# Mutating a minibinder against an Otophysi fibroblast growth factor

The target is a fibroblast growth factor from Otophysi.

Target sequence: MEASGGQAGVQDYRRRTRLHCLNGGYHLLILPDGAVQGSREEEHRYSVLRIKAVSPGVVVIEGVEAGRFLSMSEDGTLYGSPSVTDESYFLERIEENHYNTYQSQKYGPNWYVGLKKNGNPKNGSRTHIGQKAIFFLPLQLDQMKD

Starting minibinder: QIKYGEDVKRILKYREKSKTPEEAVELFAADYLGNDPEKIAAAKERTYKELERLLKEAKENGDEEAAQEILNVFDDIEDAFDALEAQ

Predicted complex (target, then binder):
Amino acid sequence: MEASGGQAGVQDYRRRTRLHCLNGGYHLLILPDGAVQGSREEEHRYSVLRIKAVSPGVVVIEGVEAGRFLSMSEDGTLYGSPSVTDESYFLERIEENHYNTYQSQKYGPNWYVGLKKNGNPKNGSRTHIGQKAIFFLPLQLDQMKD
Amino acid sequence: QIKYGEDVKRILKYREKSKTPEEAVELFAADYLGNDPEKIAAAKERTYKELERLLKEAKENGDEEAAQEILNVFDDIEDAFDALEAQ
Repeated sequence: MEASGGQAGVQDYRRRTRLHCLNGGYHLLILPDGAVQGSREEEHRYSVLRIKAVSPGVVVIEGVEAGRFLSMSEDGTLYGSPSVTDESYFLERIEENHYNTYQSQKYGPNWYVGLKKNGNPKNGSRTHIGQKAIFFLPLQLDQMKD
Repeated sequence: QIKYGEDVKRILKYREKSKTPEEAVELFAADYLGNDPEKIAAAKERTYKELERLLKEAKENGDEEAAQEILNVFDDIEDAFDALEAQ
């Protein structure tokens, strides 16, 4: 059986995805009240995200059920905004360990999306590239019709 | 070289003899705060403000080595206070 010759590594970031954090195995949640948290629940309704590229390497991350957009405030706090703002843009990078990192476009460099060991959001001003807290594995949902 | 305040210095002294940062903060809370939740919350707030200030100063001075050390200390202390408060 021949390998497909195409670089089929076309990733549809507009499909539904969960972000699985290396630090403690939490999925990133965006809640209806705008809180950001982690949960180890395998299929939490608020862990379903839609990640959309807005330019090369820049994404917006929507909590599908909450209808809110992952954002980082000037003090480094993660929250879900009811609309896309300039705080809602993140630099997405696939790292050598095959996990993704997400840096605030507005307040970076080195202000990452992260979850603490207890599953609560880590403040972006206290993140750095050496931490497990900032590494996320996108887990694509088997949803074909959205 | 980094001039930590008294509470951080006490935690770091316990850290020298502890297996984990969690143990160091537990000992600090028992010995200096009487395991009082309100005193623990106040010490946490003072400690975070101090570490944030020191980190800002290190970055403004271009002292990358100090900034990295402060970040590492801060990370351990944050996780340790989280663990203590979950008990």

All structures and effects described here were computed, not measured by experiment.

## 1. Y48E/F74L/D79N

In the starting binder, Tyr48 had no stable target contact, Phe74 lay against target Arg126, and Asp79 against target Lys117. The mutant came out ahead in the prediction and became the running best. Glu48 formed a salt bridge to Arg126, while Leu74 and Asn79 kept their predecessors' contacts. The new charge pair plausibly helped, although binder Lys44 also ended up near the like-charged target Lys116.

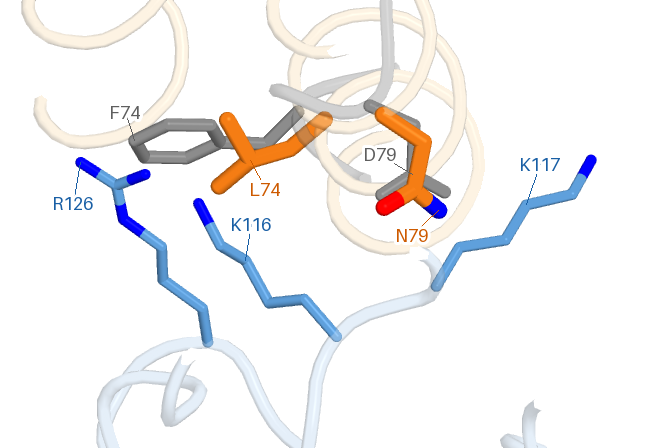
D79N and F74L with target Lys116, Lys117 and Arg126; old side chains are gray, new ones orange and target residues blue. Dashes in these pictures mark polar contacts in a single prediction; the discussion ignores those that don't recur across predictions.

## 2. D82G

Binder Asp82, on helix 4, made a salt bridge to target Lys116 and a hydrogen bond to Asn118. A large loss was predicted. The mutant could not be placed reliably on the target, probably because glycine has no side chain for either interaction and can also weaken a helix.

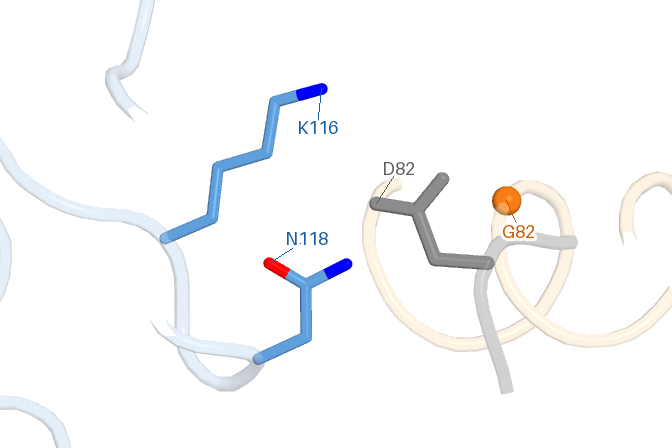
D82G with target Lys116 and Asn118.

## 3. N79D

This mutation restored the original aspartate where binder Asn79 rested on target Lys117. It was predicted to be very damaging. Asp79 still touched Lys117, so the contacts do not explain the drop. The reversal does suggest that D79N contributed to the first gain.

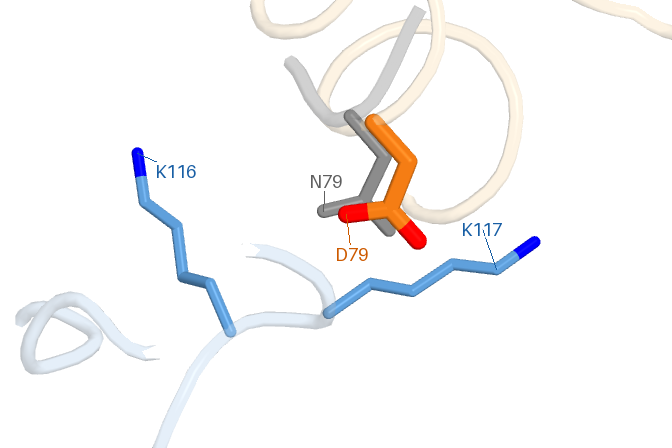
N79D with target Lys116 and Lys117.

## 4. E52Y

Binder Glu52, on helix 3, lay against target Arg126 and formed a salt bridge with it. Tyrosine came out behind in the prediction. It hydrogen-bonded to target Lys122, Gln131 and the Arg126 backbone, but the binder shifted, and its Glu48, Leu71 and Leu74 stopped packing on Arg126. The new contacts, including a bridge from binder Glu45 to that arginine, apparently did not make up for this.

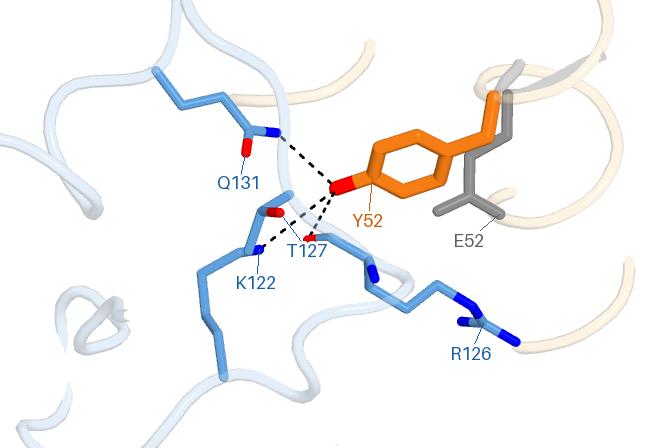
E52Y with target Lys122, Arg126, Thr127 and Gln131, the old binder overlaid on the new pose.

## 5. E48Q/L74V/E78D

Binder Glu48 and Leu74 both contacted target Arg126, and Glu78 formed salt bridges to Lys116, Lys122 and Arg126. The predicted loss was large, with no dependable binding pose. Each substitution looks conservative, but together they removed a charge and shortened side chains around the same arginine. Their effects cannot be separated.

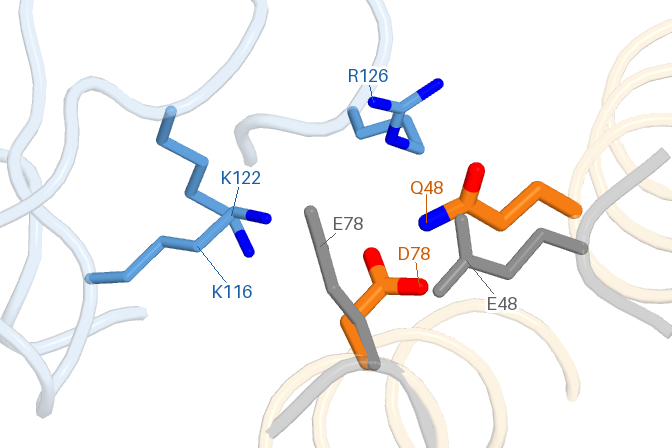
E78D and E48Q with target Lys116, Lys122 and Arg126.

## 6. E52D

Here binder Glu52, which packed and paired with target Arg126, was shortened by one methylene. This was predicted to improve binding, and the mutant became the running best. Asp52 kept the salt bridge without the packing. A shorter, less flexible acid may hold the charge in place at lower cost.

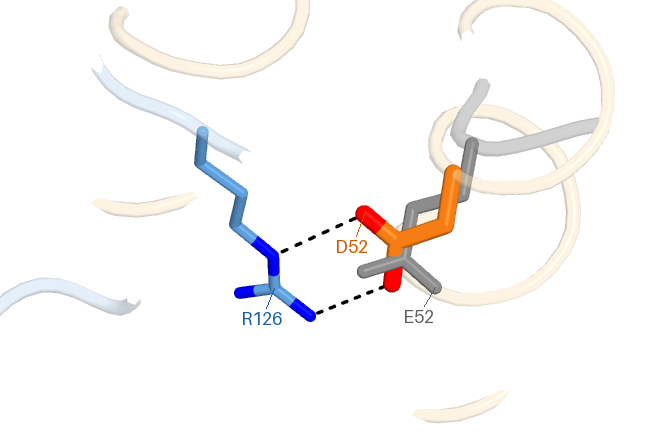
E52D with target Arg126.

## 7. E22T/E48P/N72L

Binder Glu22, on helix 2, paired with target Lys117, Glu48 paired with Arg126, and Asn72 grazed His128. The mutant fell far behind in the prediction. Thr22 and Leu72 made no lasting contact, and Pro48 only brushed Arg126. The lost salt bridges are a likely cause, and proline may also have strained helix 3.

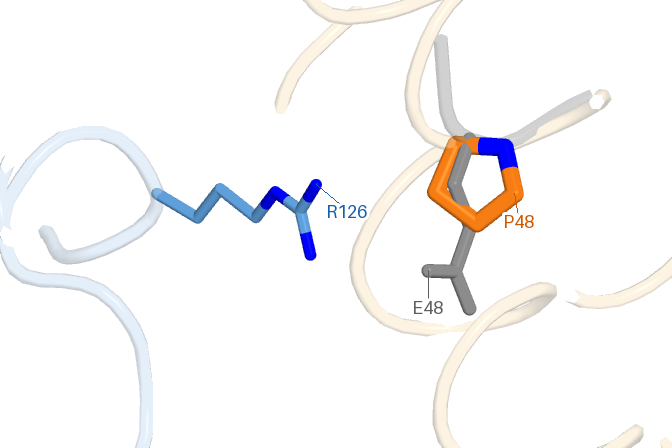
E48P with target Arg126.

## 8. L71A

Binder Leu71, on helix 4, sat against target Arg126 and His128. Alanine was predicted to be tolerated, with about the same result, and the running best kept leucine. Ala71 retained only the His128 contact, but other binder residues may have compensated: Leu55 settled against Arg126, Lys59 hydrogen-bonded to the Thr127 backbone, and Glu64 to His128.

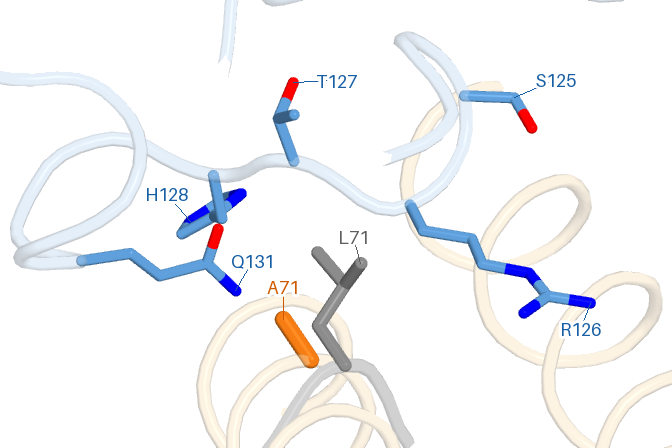
L71A with target Ser125, Arg126, Thr127, His128 and Gln131.

## 9. L71E

The same leucine, lying on target Arg126 and His128, was next changed to glutamate. This was predicted to impair binding severely, and no convincing pose emerged. Since alanine was tolerated, lost bulk is an unlikely explanation. More probably, this spot suits a nonpolar group and penalizes a partly buried charge, even beside an arginine.

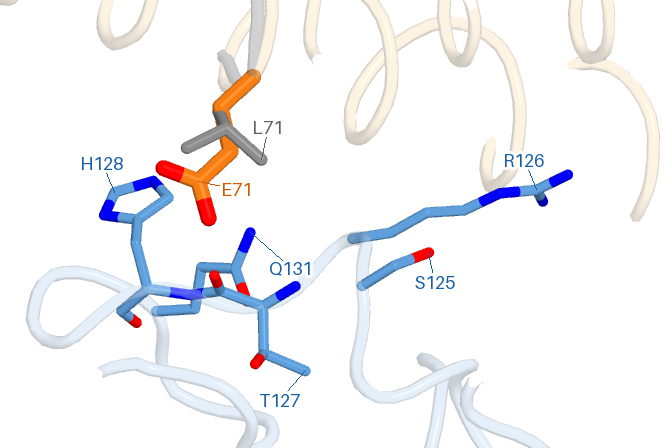
L71E overlaid on the earlier pose, with target Ser125, Arg126, Thr127, His128 and Gln131.

## 10. Q68W/E78Q/D82Q

Binder Gln68 hydrogen-bonded to target His128, Glu78 paired with Lys116, Lys122 and Arg126, and Asp82 engaged Lys116 and Asn118. The combination was predicted to be highly damaging and left the pose uncertain. Glutamine can hydrogen-bond but cannot form salt bridges, which may explain the loss, though the bulky tryptophan could share the blame.

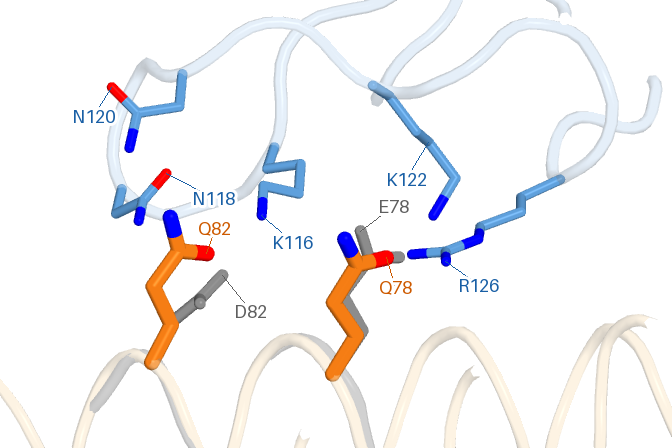
E78Q and D82Q overlaid on the earlier pose, with target Lys116, Asn118, Asn120, Lys122 and Arg126.

## 11. E48I/D75A/E78S

Binder Glu48 paired with target Arg126, Asp75 with Lys122, and Glu78 with both of these and Lys116. The prediction showed a large loss and no trustworthy pose. Removing these acids together presumably left too little negative charge facing the basic loops.

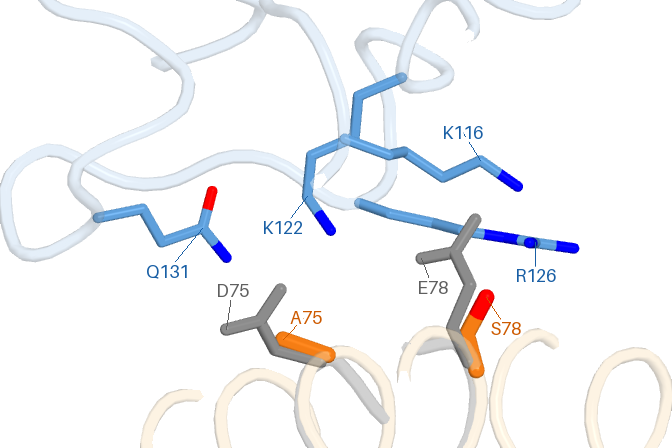
E78S and D75A overlaid on the earlier pose, with target Lys116, Lys122, Arg126 and Gln131.

## 12. K3N/E48F/L84I

Binder Lys3 and Leu84 had no regular target contact, whereas Glu48 paired with target Arg126. This mutant came out far behind in the prediction. Asn3 and Ile84 stayed out of contact, and Phe48 hardly reached the arginine. The missing salt bridge is the likeliest cause, although indirect effects of the other mutations cannot be excluded.

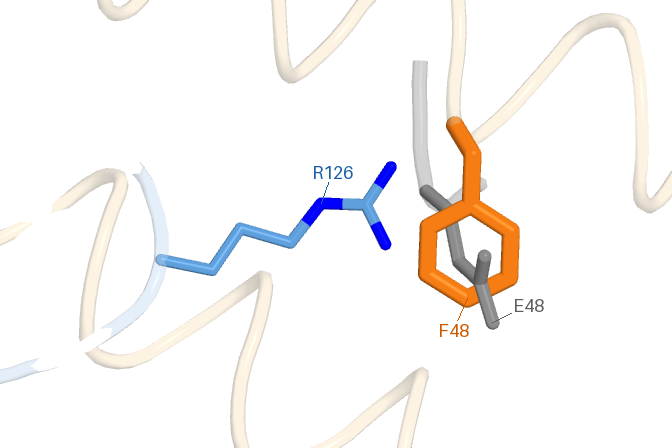
E48F with target Arg126.

## 13. L55Y

Binder Leu55, on helix 3, only skimmed target Ser125. Tyrosine gave a predicted loss. It packed against target His128, but the binder moved: Leu71 and Leu74 left Arg126, and Asp75 lost its bridge to Lys122. As at position 52, a large ring seems to have gained contacts at the expense of a better arrangement.

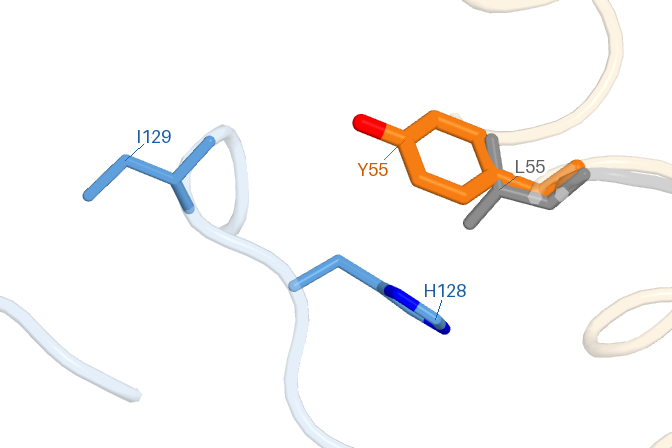
L55Y with target His128 and Ile129, the old binder overlaid on the new pose.

## 14. E50D/L55Q/A80G

Binder Glu50 and Ala80 made no consistent target contact, and Leu55 lay at the edge of target Ser125. The combination was predicted to be advantageous and became the running best. Gln55 hydrogen-bonded to the Ser125 backbone, while Asp50 and Gly80 remained out of contact and binder Glu78 let go of target Lys116. The new hydrogen bond is a plausible source of the gain, but L55Q was not tested alone.

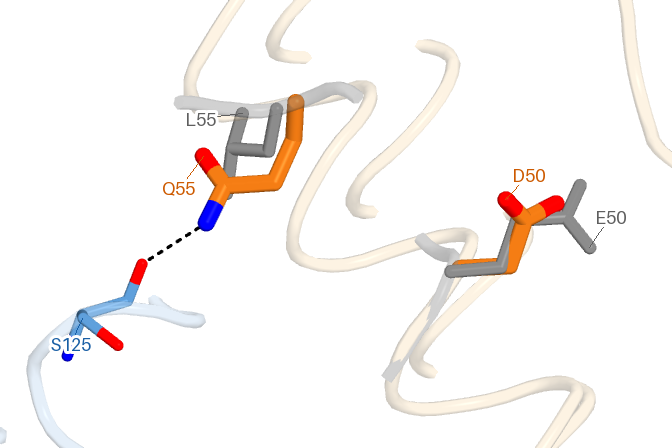
L55Q and E50D with target Ser125.

## 15. K59R/E78A/D82E

Binder Lys59 brushed target Ser125, Glu78 paired with Lys122 and Arg126, and Asp82 engaged Lys116 and Asn118. These mutations were predicted to impair binding. Arg59 hydrogen-bonded to the Ser125 and Thr127 backbones, and binder Glu64 to target Asn110. Glu82 kept the salt bridge and hydrogen bond but no longer packed on Asn118. Ala78 lost contact altogether, which may have outweighed the additions.

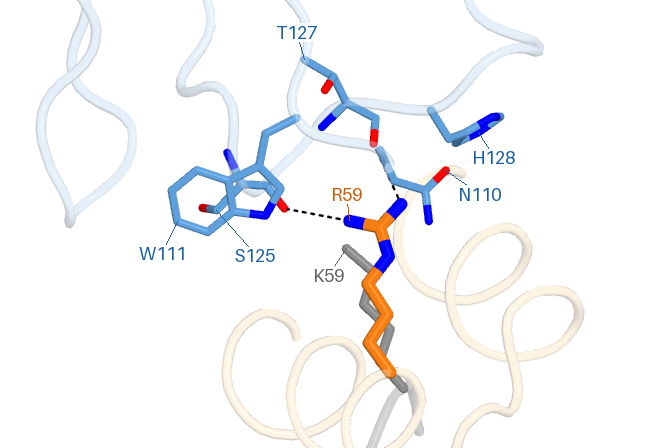
K59R with target Asn110, Trp111, Ser125, Thr127 and His128.

## 16. D82S

Binder Asp82, paired with target Lys116 and hydrogen-bonded to Asn118, was changed alone to serine. The predicted loss was large. Ser82 made only marginal contact with Asn118 and none with Lys116. Together with the glycine result, this suggests that the position needs a carboxylate's charge and reach.

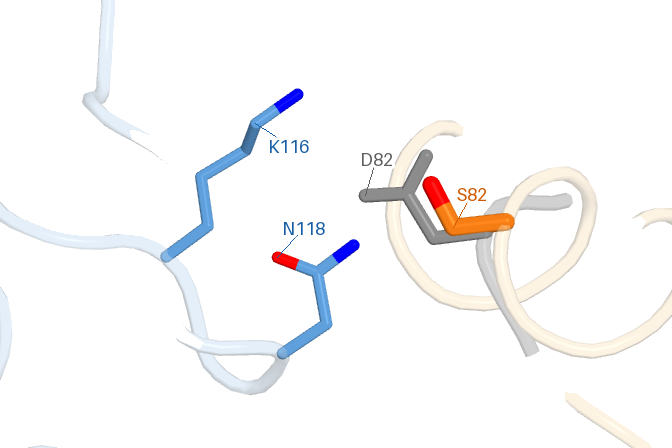
D82S with target Lys116 and Asn118.

## 17. N79F

Binder Asn79 lay against target Lys117. Phenylalanine was predicted to be strongly damaging. The ring still touched Lys117, but the salt bridges from binder Glu22 to Lys117, Glu48 to Arg126 and Glu78 to Lys122 disappeared. Binder Glu78 regained Lys116 and Asp75 hydrogen-bonded to target Gln131, apparently without compensating. Given the aspartate result too, this site seems to prefer a small, neutral side chain.

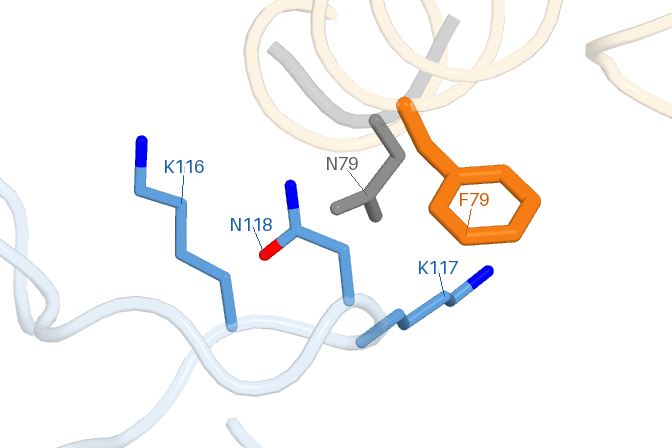
N79F with target Lys116, Lys117 and Asn118.

## 18. E48M/D52L/L74F

Binder Glu48 and Asp52 formed salt bridges to target Arg126, and Leu74 packed against it. The mutant came out far behind in the prediction, with no reliable pose. Hydrophobic side chains probably could not replace the acids around the arginine's charged tip, and the restored Phe74 cannot be judged separately.

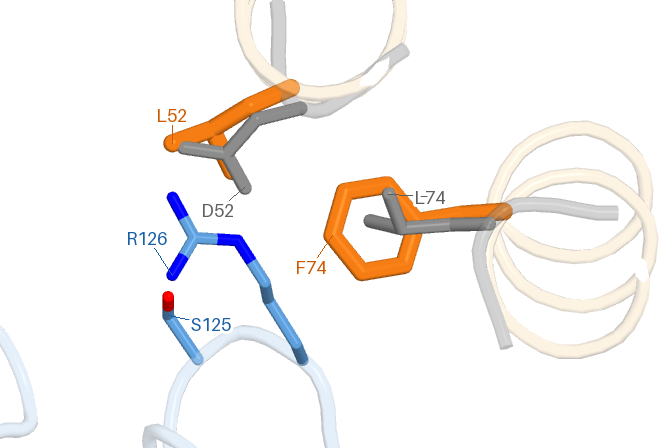
D52L and L74F with target Ser125 and Arg126.

## The best design and what the target wants

The best design overall was mutant 14, carrying Y48E/E50D/E52D/L55Q/F74L/D79N/A80G. It came out far ahead of the start in the prediction, with a confidently modelled interface.

Final sequence: QIKYGEDVKRILKYREKSKTPEEAVELFAADYLGNDPEKIAAAKERTEKDLDRLQKEAKENGDEEAAQEILNVLDDIENGFDALEAQ

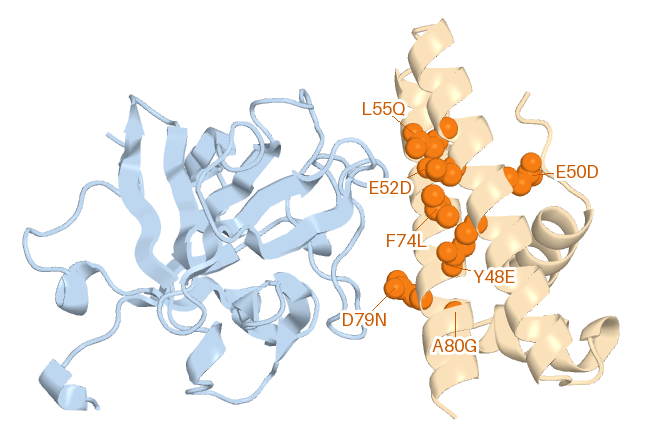
The final complex, with the target pale blue, the binder pale orange and side chains that differ from the start as orange spheres.

The predictions favor an acidic binder face against the target's basic loops. Target Arg126 is central, paired with binder Glu48, Asp52 and Glu78 and flanked by Leu71 and Leu74. Binder Asp75 and Glu78 meet target Lys122, Glu22 meets Lys117, and Asp82 holds Lys116 and Asn118. Single mutations support aspartate at 52 and 82, whereas the evidence for the other acids comes from combinations.

Between these charges, the predictions favor neutral residues: leucine or alanine at binder position 71, and asparagine at 79. Polar amides appear to suit the edge, where binder Gln55 reaches the target's Ser125 backbone and Gln68 and Asn72 contact His128.

The changes to avoid, by these predictions, are removing the interface acids, adding an acid at 71 or 79 just because a basic target residue is close, and placing large aromatic rings at 52, 55 or 79, where they disturbed existing contacts.